The starting design is a 63-residue minibinder that rests two strands and a helix against its target, a HEPN AbiU2-like domain-containing protein from Burkholderiaceae.

Target: MTKTIELDIPDVPAPTNPFLGYWGAQLVIGHFSESSKIITLSSTFVRCVFSAREDYLAATKHLCTAFQSTREMHLSELYRSIARFESCISSMYLAERAFVRLRRCDELSAESAAVINQEKPAFIAPTVTGKLKAARDTMEHIEELLAKGKLTEDLPYMVQPTGEEHPRTDPAQLADTVVVIDRLRIGEHVVRFAELAEWLGEMIVYVEKLRSLMPTRYTSTRGPH

Starting design: MRARLDSNDPAADFAMAIFLSLSGLPYELDDDTRDAEIEIDRDDDGELVLIVHFANGEELRIR

In silico complex, binder last:
Amino acid sequence: MTKTIELDIPDVPAPTNPFLGYWGAQLVIGHFSESSKIITLSSTFVRCVFSAREDYLAATKHLCTAFQSTREMHLSELYRSIARFESCISSMYLAERAFVRLRRCDELSAESAAVINQEKPAFIAPTVTGKLKAARDTMEHIEELLAKGKLTEDLPYMVQPTGEEHPRTDPAQLADTVVVIDRLRIGEHVVRFAELAEWLGEMIVYVEKLRSLMPTRYTSTRGPH
Amino acid sequence: MRARLDSNDPAADFAMAIFLSLSGLPYELDDDTRDAEIEIDRDDDGELVLIVHFANGEELRIR
């Protein structure tokens, strides 16, 4: 019986490119808000979202590279993909936590609070928080969970790209089945690539909204003196 | 992004078996793939490589 493996990993579009330089300038001049708490939370959110997207894309590229040749298997690329997905999930959890705390800051200006709190992002929903937290906690505490018998399977990697096998539906296909890799298994938890991409995409929208609250130009006035 | 691996020769079957095993998905090797001989060697740069020799003369190199 022949099989085809397909990777189904959605893309995550880039934010506006000069944005990191803009945040760097804000750290120096402090224009997002007057308080160091707001600067720290917003910089943490932005940094973690960029880091998560970079990890997601690198993990995807590593996974694709592992499949590039039928004569040469780059097993190290699979390991690198797993490591980058671990880092991606950790960064997304930190980004989510930083954003939740930013929304609750008393020091936010009324204008900033209106933009940040105008709608409730899906990525801070309790179910999303729970999935990211459970995945991150499992990855960080594997030895304790195993010692306490809280994992039902012992696999060589805690984070595994996986999916489902489907019978052939296209009569032009030569393979008997298709295995579609579309999710990560993390111990007993599952996070789909489509979920990660959706949440990251929305996080990037909020990175853009935070940028729009900052002065986009400096106006120099040489008064009557 | 998308990538494909087809199990249409012994080297591809072996690579797929490794990947599916690491993904926790079931896979059975064909008889020809199961009869492979395994060698550890060094490439031109001196790095260790696992070489799987299949009955049909093909090879899979794993690093």

The binder's first strand pairs backbone to backbone with target I5, L7 and I9, and its last with target R71, M73, L75 and S76. Its helix covers a largely hydrophobic surface that includes target I5, F67 and L78.

All structures and outcomes here come from computation, with nothing measured. Each round edits the template, the best design so far.

## Round 1

Problem: The edits are D to E at position 6 and G to P at position 24. Binder D6 hydrogen-bonds to target T4, while G24, in a loop, grazes target Q160 and R185. True or false: these edits would favor binding.

Solution: False; they are predicted to disfavor it, and the template stays. No reliable complex emerges. Proline may strain the loop, but the edits cannot be judged separately.

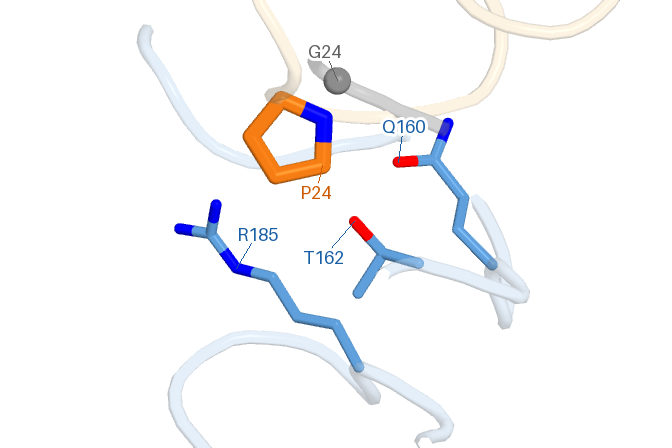
G to P at position 24, with the old residue gray, the new orange, and target Q160, T162 and R185 blue. Throughout, dashed lines are the polar contacts of just the one model drawn; the text goes by what most predictions agree on, which may be fewer bonds.

## Round 2

Problem: The helix takes M to A at position 16 and F to L at position 19. Binder M16 touches target K3, T4 and I5; F19 touches target I5, L63, F67, L78 and I181. Would I regret ordering this?

Solution: No, predicted binding improves, and this becomes the template. A16 only brushes target I5, and L19 meets target F67 and M73. Smaller side chains may let the helix settle more comfortably.

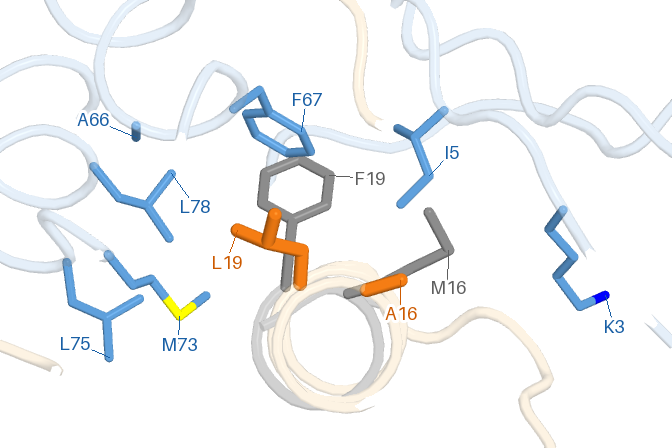
M to A at position 16 and F to L at position 19, with target I5, F67 and M73.

## Round 3

Problem: Consider M to E at position 1, L to R at position 25 and R to Q at position 63. Binder M1 lies against target K61 and C64, loop residue L25 touches target G163, and R63 forms a salt bridge with target E72. Which way does binding move?

Solution: Sharply downward in the prediction, so the template stays. The binder has no dependable placement, perhaps because two nonpolar contacts become charged while a salt bridge is removed.

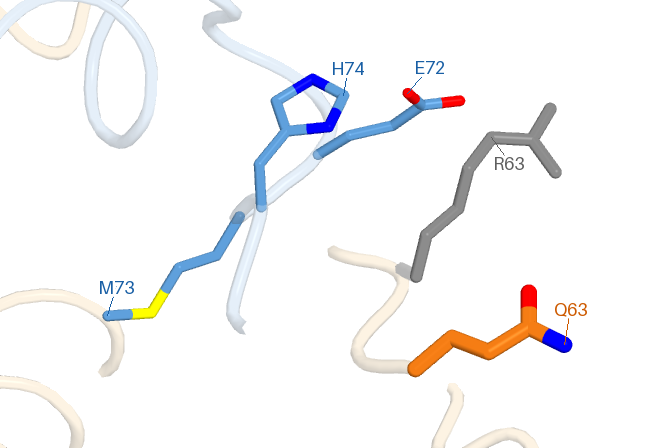
R to Q at position 63, with target E72, M73 and H74.

## Round 4

Problem: Binder L60, on the last strand, leans on target R71. Is L to F at position 60 neutral for binding?

Solution: No, it is predicted to be detrimental and is dropped. The pose becomes uncertain; a rigid ring may fit poorly beside the paired strands.

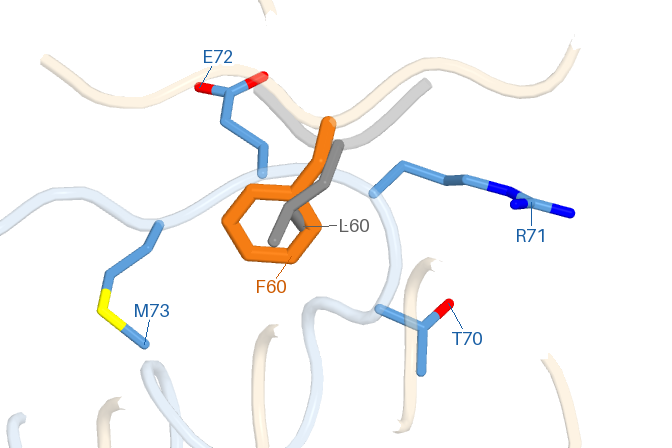
L to F at position 60, with target R71, E72 and M73.

## Round 5

Problem: Binder R2, on the first strand, forms a salt bridge with target D8. Claim: R to N at position 2 makes a better binder. Agree or disagree?

Solution: Disagree; predicted binding is about equal, and the template stays. N2 touches target L7, while binder M1 loses target K61. The salt bridge appears dispensable.

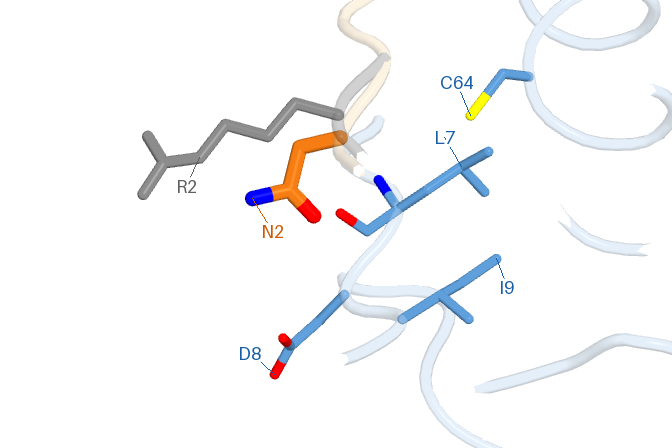
R to N at position 2, with target L7 and D8.

## Round 6

Problem: The helix takes A to Y at position 16 and L to M at position 19. Binder A16 skims target I5, and L19 contacts target F67 and M73. Where does this variant stand against the template?

Solution: Far behind in predicted binding, so it is discarded. No convincing complex forms in the model. Tyrosine may crowd the target's strand, though methionine could also contribute.

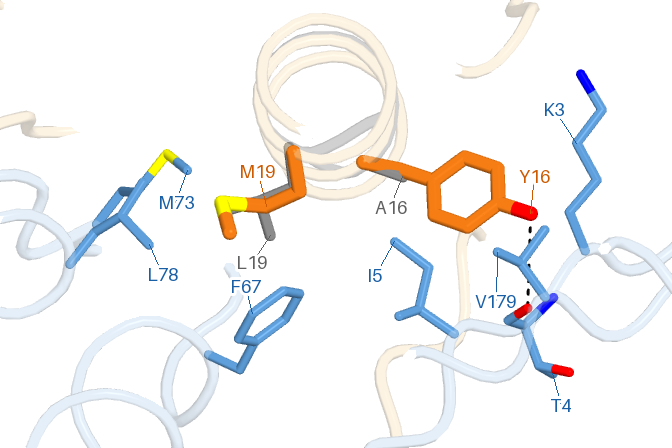
A to Y at position 16 and L to M at position 19, with target I5, F67 and M73.

## Round 7

Problem: Binder R2 still pairs with target D8. True or false: R to K at position 2 would favor binding.

Solution: True, as modelled, and the edit joins the template. K2 rests against target D8 without a salt bridge, and binder L5 regains contact with target F67. The strand may sit better, though these contacts do not clearly explain the gain.

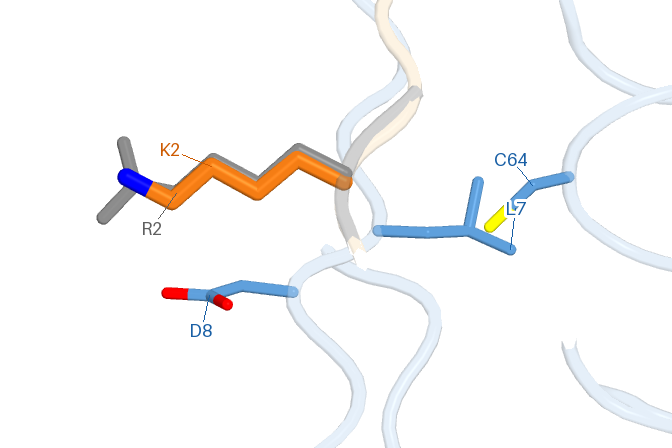
R to K at position 2, with target L7, D8 and C64.

## Round 8

Problem: Take A to F at position 3, L to H at position 22 and S to L at position 23. Binder A3 nestles against target L7 and C64. On the helix, L22 touches target L78 and P156, and S23 hydrogen-bonds to target P161 and T162. Would I regret this order?

Solution: Probably; predicted binding gets much worse, and the template stays. The pose is unresolved. Enlarging two small interface residues may push the partners apart.

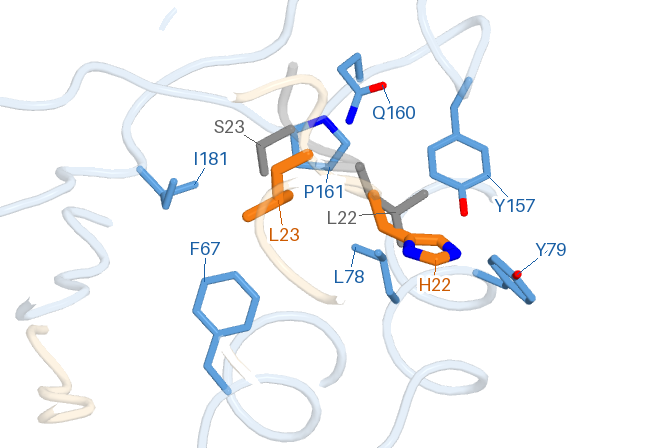
L to H at position 22 and S to L at position 23, with target L78, Y157 and P161.

## Round 9

Problem: Around the helix's start come D to S at position 9, A to P at position 11 and A to L at position 12. Binder D9 forms a salt bridge with target R71, which A11 also touches; A12 has no consistent partner. In which direction does binding change?

Solution: Upward, by prediction, and all three edits are kept. L12 reaches target S69 and T70, P11 stays against target R71, and S9 makes no lasting contact. Binder R61 gains a salt bridge with target E72. Added packing may help, as may proline's suitability for a helix's first turn.

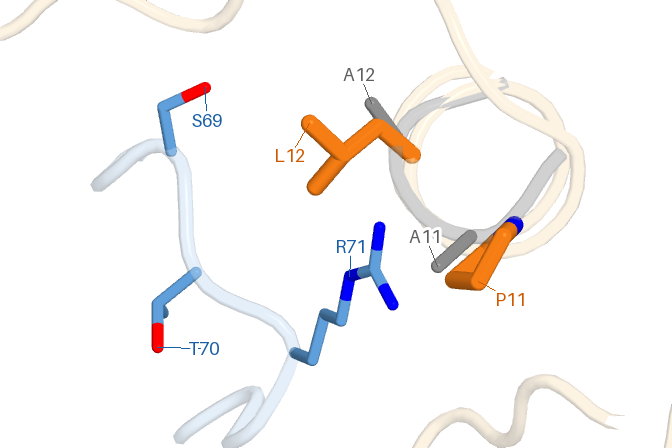
A to P at position 11 and A to L at position 12, with target S69, T70 and R71.

## Round 10

Problem: Binder L5 pairs with the backbone of target I5 and touches target S69. Is L to H at position 5 neutral?

Solution: No, it harms predicted binding and is dropped. H5 adds packing with target I5 and a hydrogen bond to the backbone of target Q68. Binder L22 gains target L75, while S23 stops packing against target T162. The new bond may not repay the cost of shielding a polar ring from water.

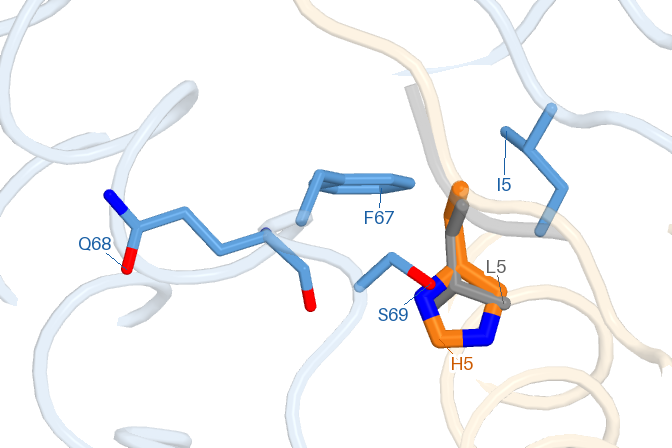
L to H at position 5, with target I5, Q68 and S69.

## Round 11

Problem: Binder I62, on the last strand, sits against target M73 and L75. Claim: I to Q at position 62 improves binding. Agree or disagree?

Solution: Disagree; computed binding is far worse, and the template stays. No trustworthy pose remains. A polar amide probably suits these hydrophobic neighbors poorly, and isoleucine also favors strand structure.

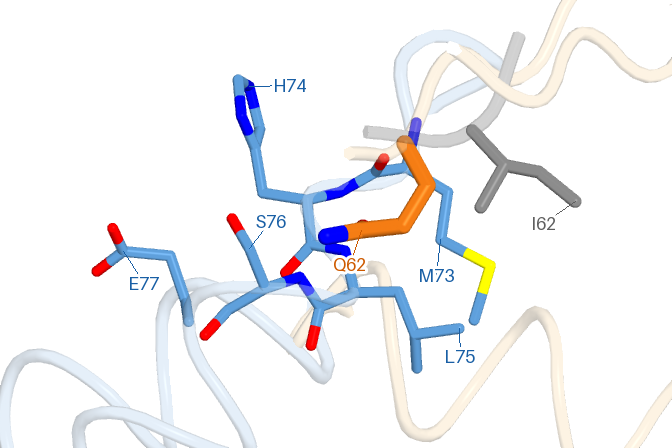
I to Q at position 62, overlaid on the template's pose, with target M73 and L75.

## Round 12

Problem: The edits are M to G at position 1 and L to F at position 22. Binder M1 contacts target K61 and C64; L22 contacts target L78, P156 and Y157. Where does this variant stand?

Solution: About level in predicted binding, so the template stays. G1 keeps only its backbone bond to target I9, while F22 touches target L78, I82, Y157 and P161. A loss and a gain may cancel, or both edits may matter little.

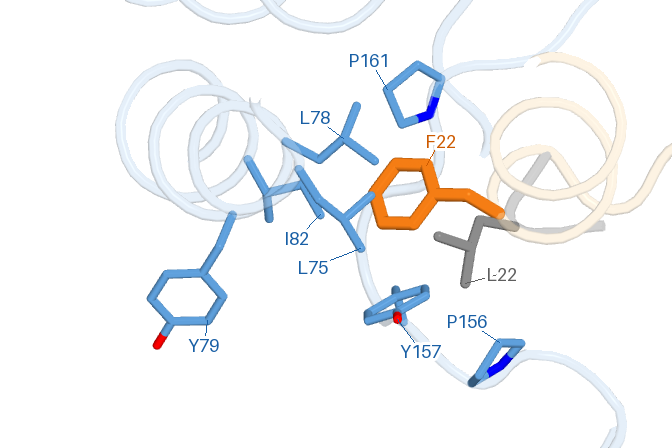
L to F at position 22, with target L78, I82, Y157 and P161.

## Round 13

Problem: Now take L to Y at position 22 and S to A at position 23. Binder L22 lies among target L78, P156 and Y157, and S23 hydrogen-bonds to the backbone of target P161. True or false: the pair would favor binding.

Solution: True in the prediction, and both enter the template. Y22 meets target L75, L78, Y79 and Y157 and hydrogen-bonds to Y79. A23 loses the bond to target P161 but still holds target T162. A ring tipped with a hydroxyl plausibly suits this patch, though neither edit is tested alone.

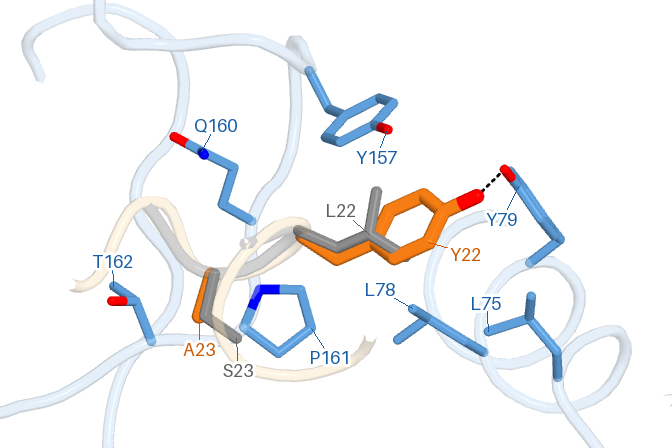
L to Y at position 22 and S to A at position 23, with target L78, Y79, Y157 and T162.

## Round 14

Problem: Binder A15, in the helix, touches target M73. Would I regret ordering A to S at position 15?

Solution: Probably; expected binding falls steeply, and the edit is dropped. The binder cannot be placed reliably. Serine may bury an unpaired hydroxyl against methionine or weaken the helix.

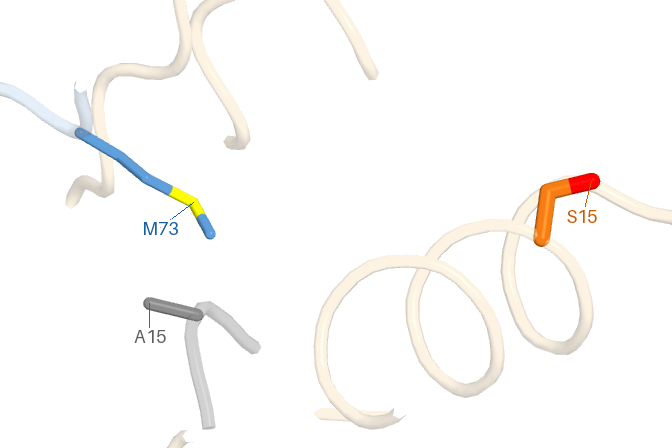
A to S at position 15, overlaid on the template's pose, with target M73.

## Round 15

Problem: Consider M to N at position 1 and L to W at position 20. Binder M1 touches target K61 and C64, and helix residue L20 touches target K3, I5 and V179. Which way does binding go?

Solution: Far downward, as computed, so the template stays. N1 contacts target I9, D11 and T60, while W20 keeps leucine's partners. Binder K2 loses target D8, Y22 its backbone bond to target Q160, and R61 its salt bridge with target E72. These scattered losses suggest a shifted binder, perhaps from tryptophan's bulk.

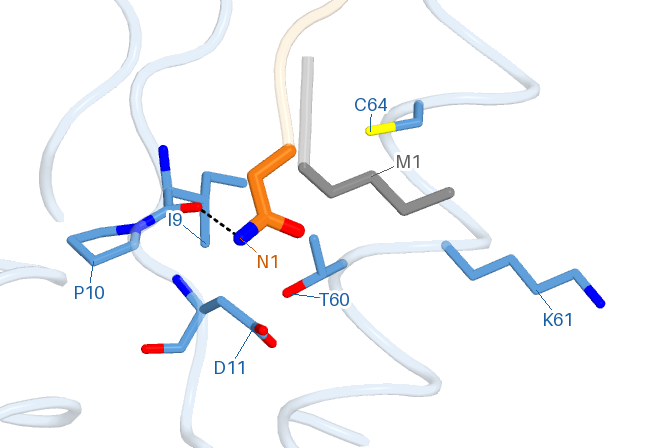
M to N at position 1, with target I9, D11 and T60.

## The final design

The best design is the template from round 13, with predicted binding far better than the start.

Final design: MKARLDSNSPPLDFAAAILLSYAGLPYELDDDTRDAEIEIDRDDDGELVLIVHFANGEELRIR

It carries forward K2, S9, P11, L12, A16, L19, Y22 and A23.

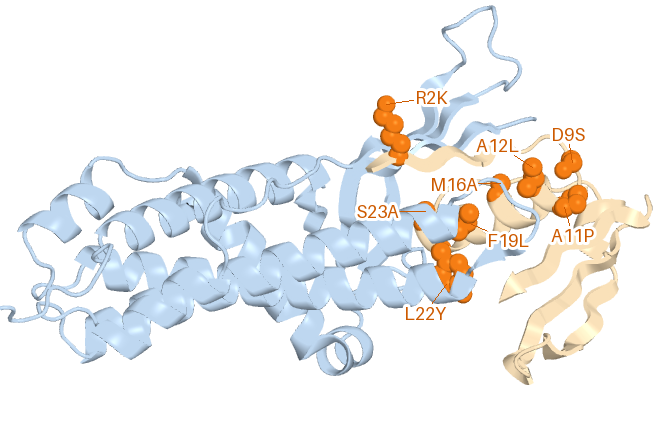
The final complex, with the target pale blue, the binder pale orange and side chains that differ from the start as orange spheres.

The predictions favor a binder anchored by backbone pairing, through positions 1, 3, 5 and 7 on one side and 61 and 63 on the other. They favor nonpolar binder L5, L60 and I62 along these strands, with R61 and R63 facing target E72. At position 2, lysine is preferred and a salt bridge seems unnecessary.

On the helix, they favor alanines at 15, 16 and 23, leucines at 12, 19 and 20, and tyrosine at 22 reaching target Y79. They disfavor the polar replacements tried at 5, 15 and 62, and phenylalanine at 60. Bulky residues at 3, 16, 20 and 23 and proline at 24 also look risky, although that evidence comes only from combined edits.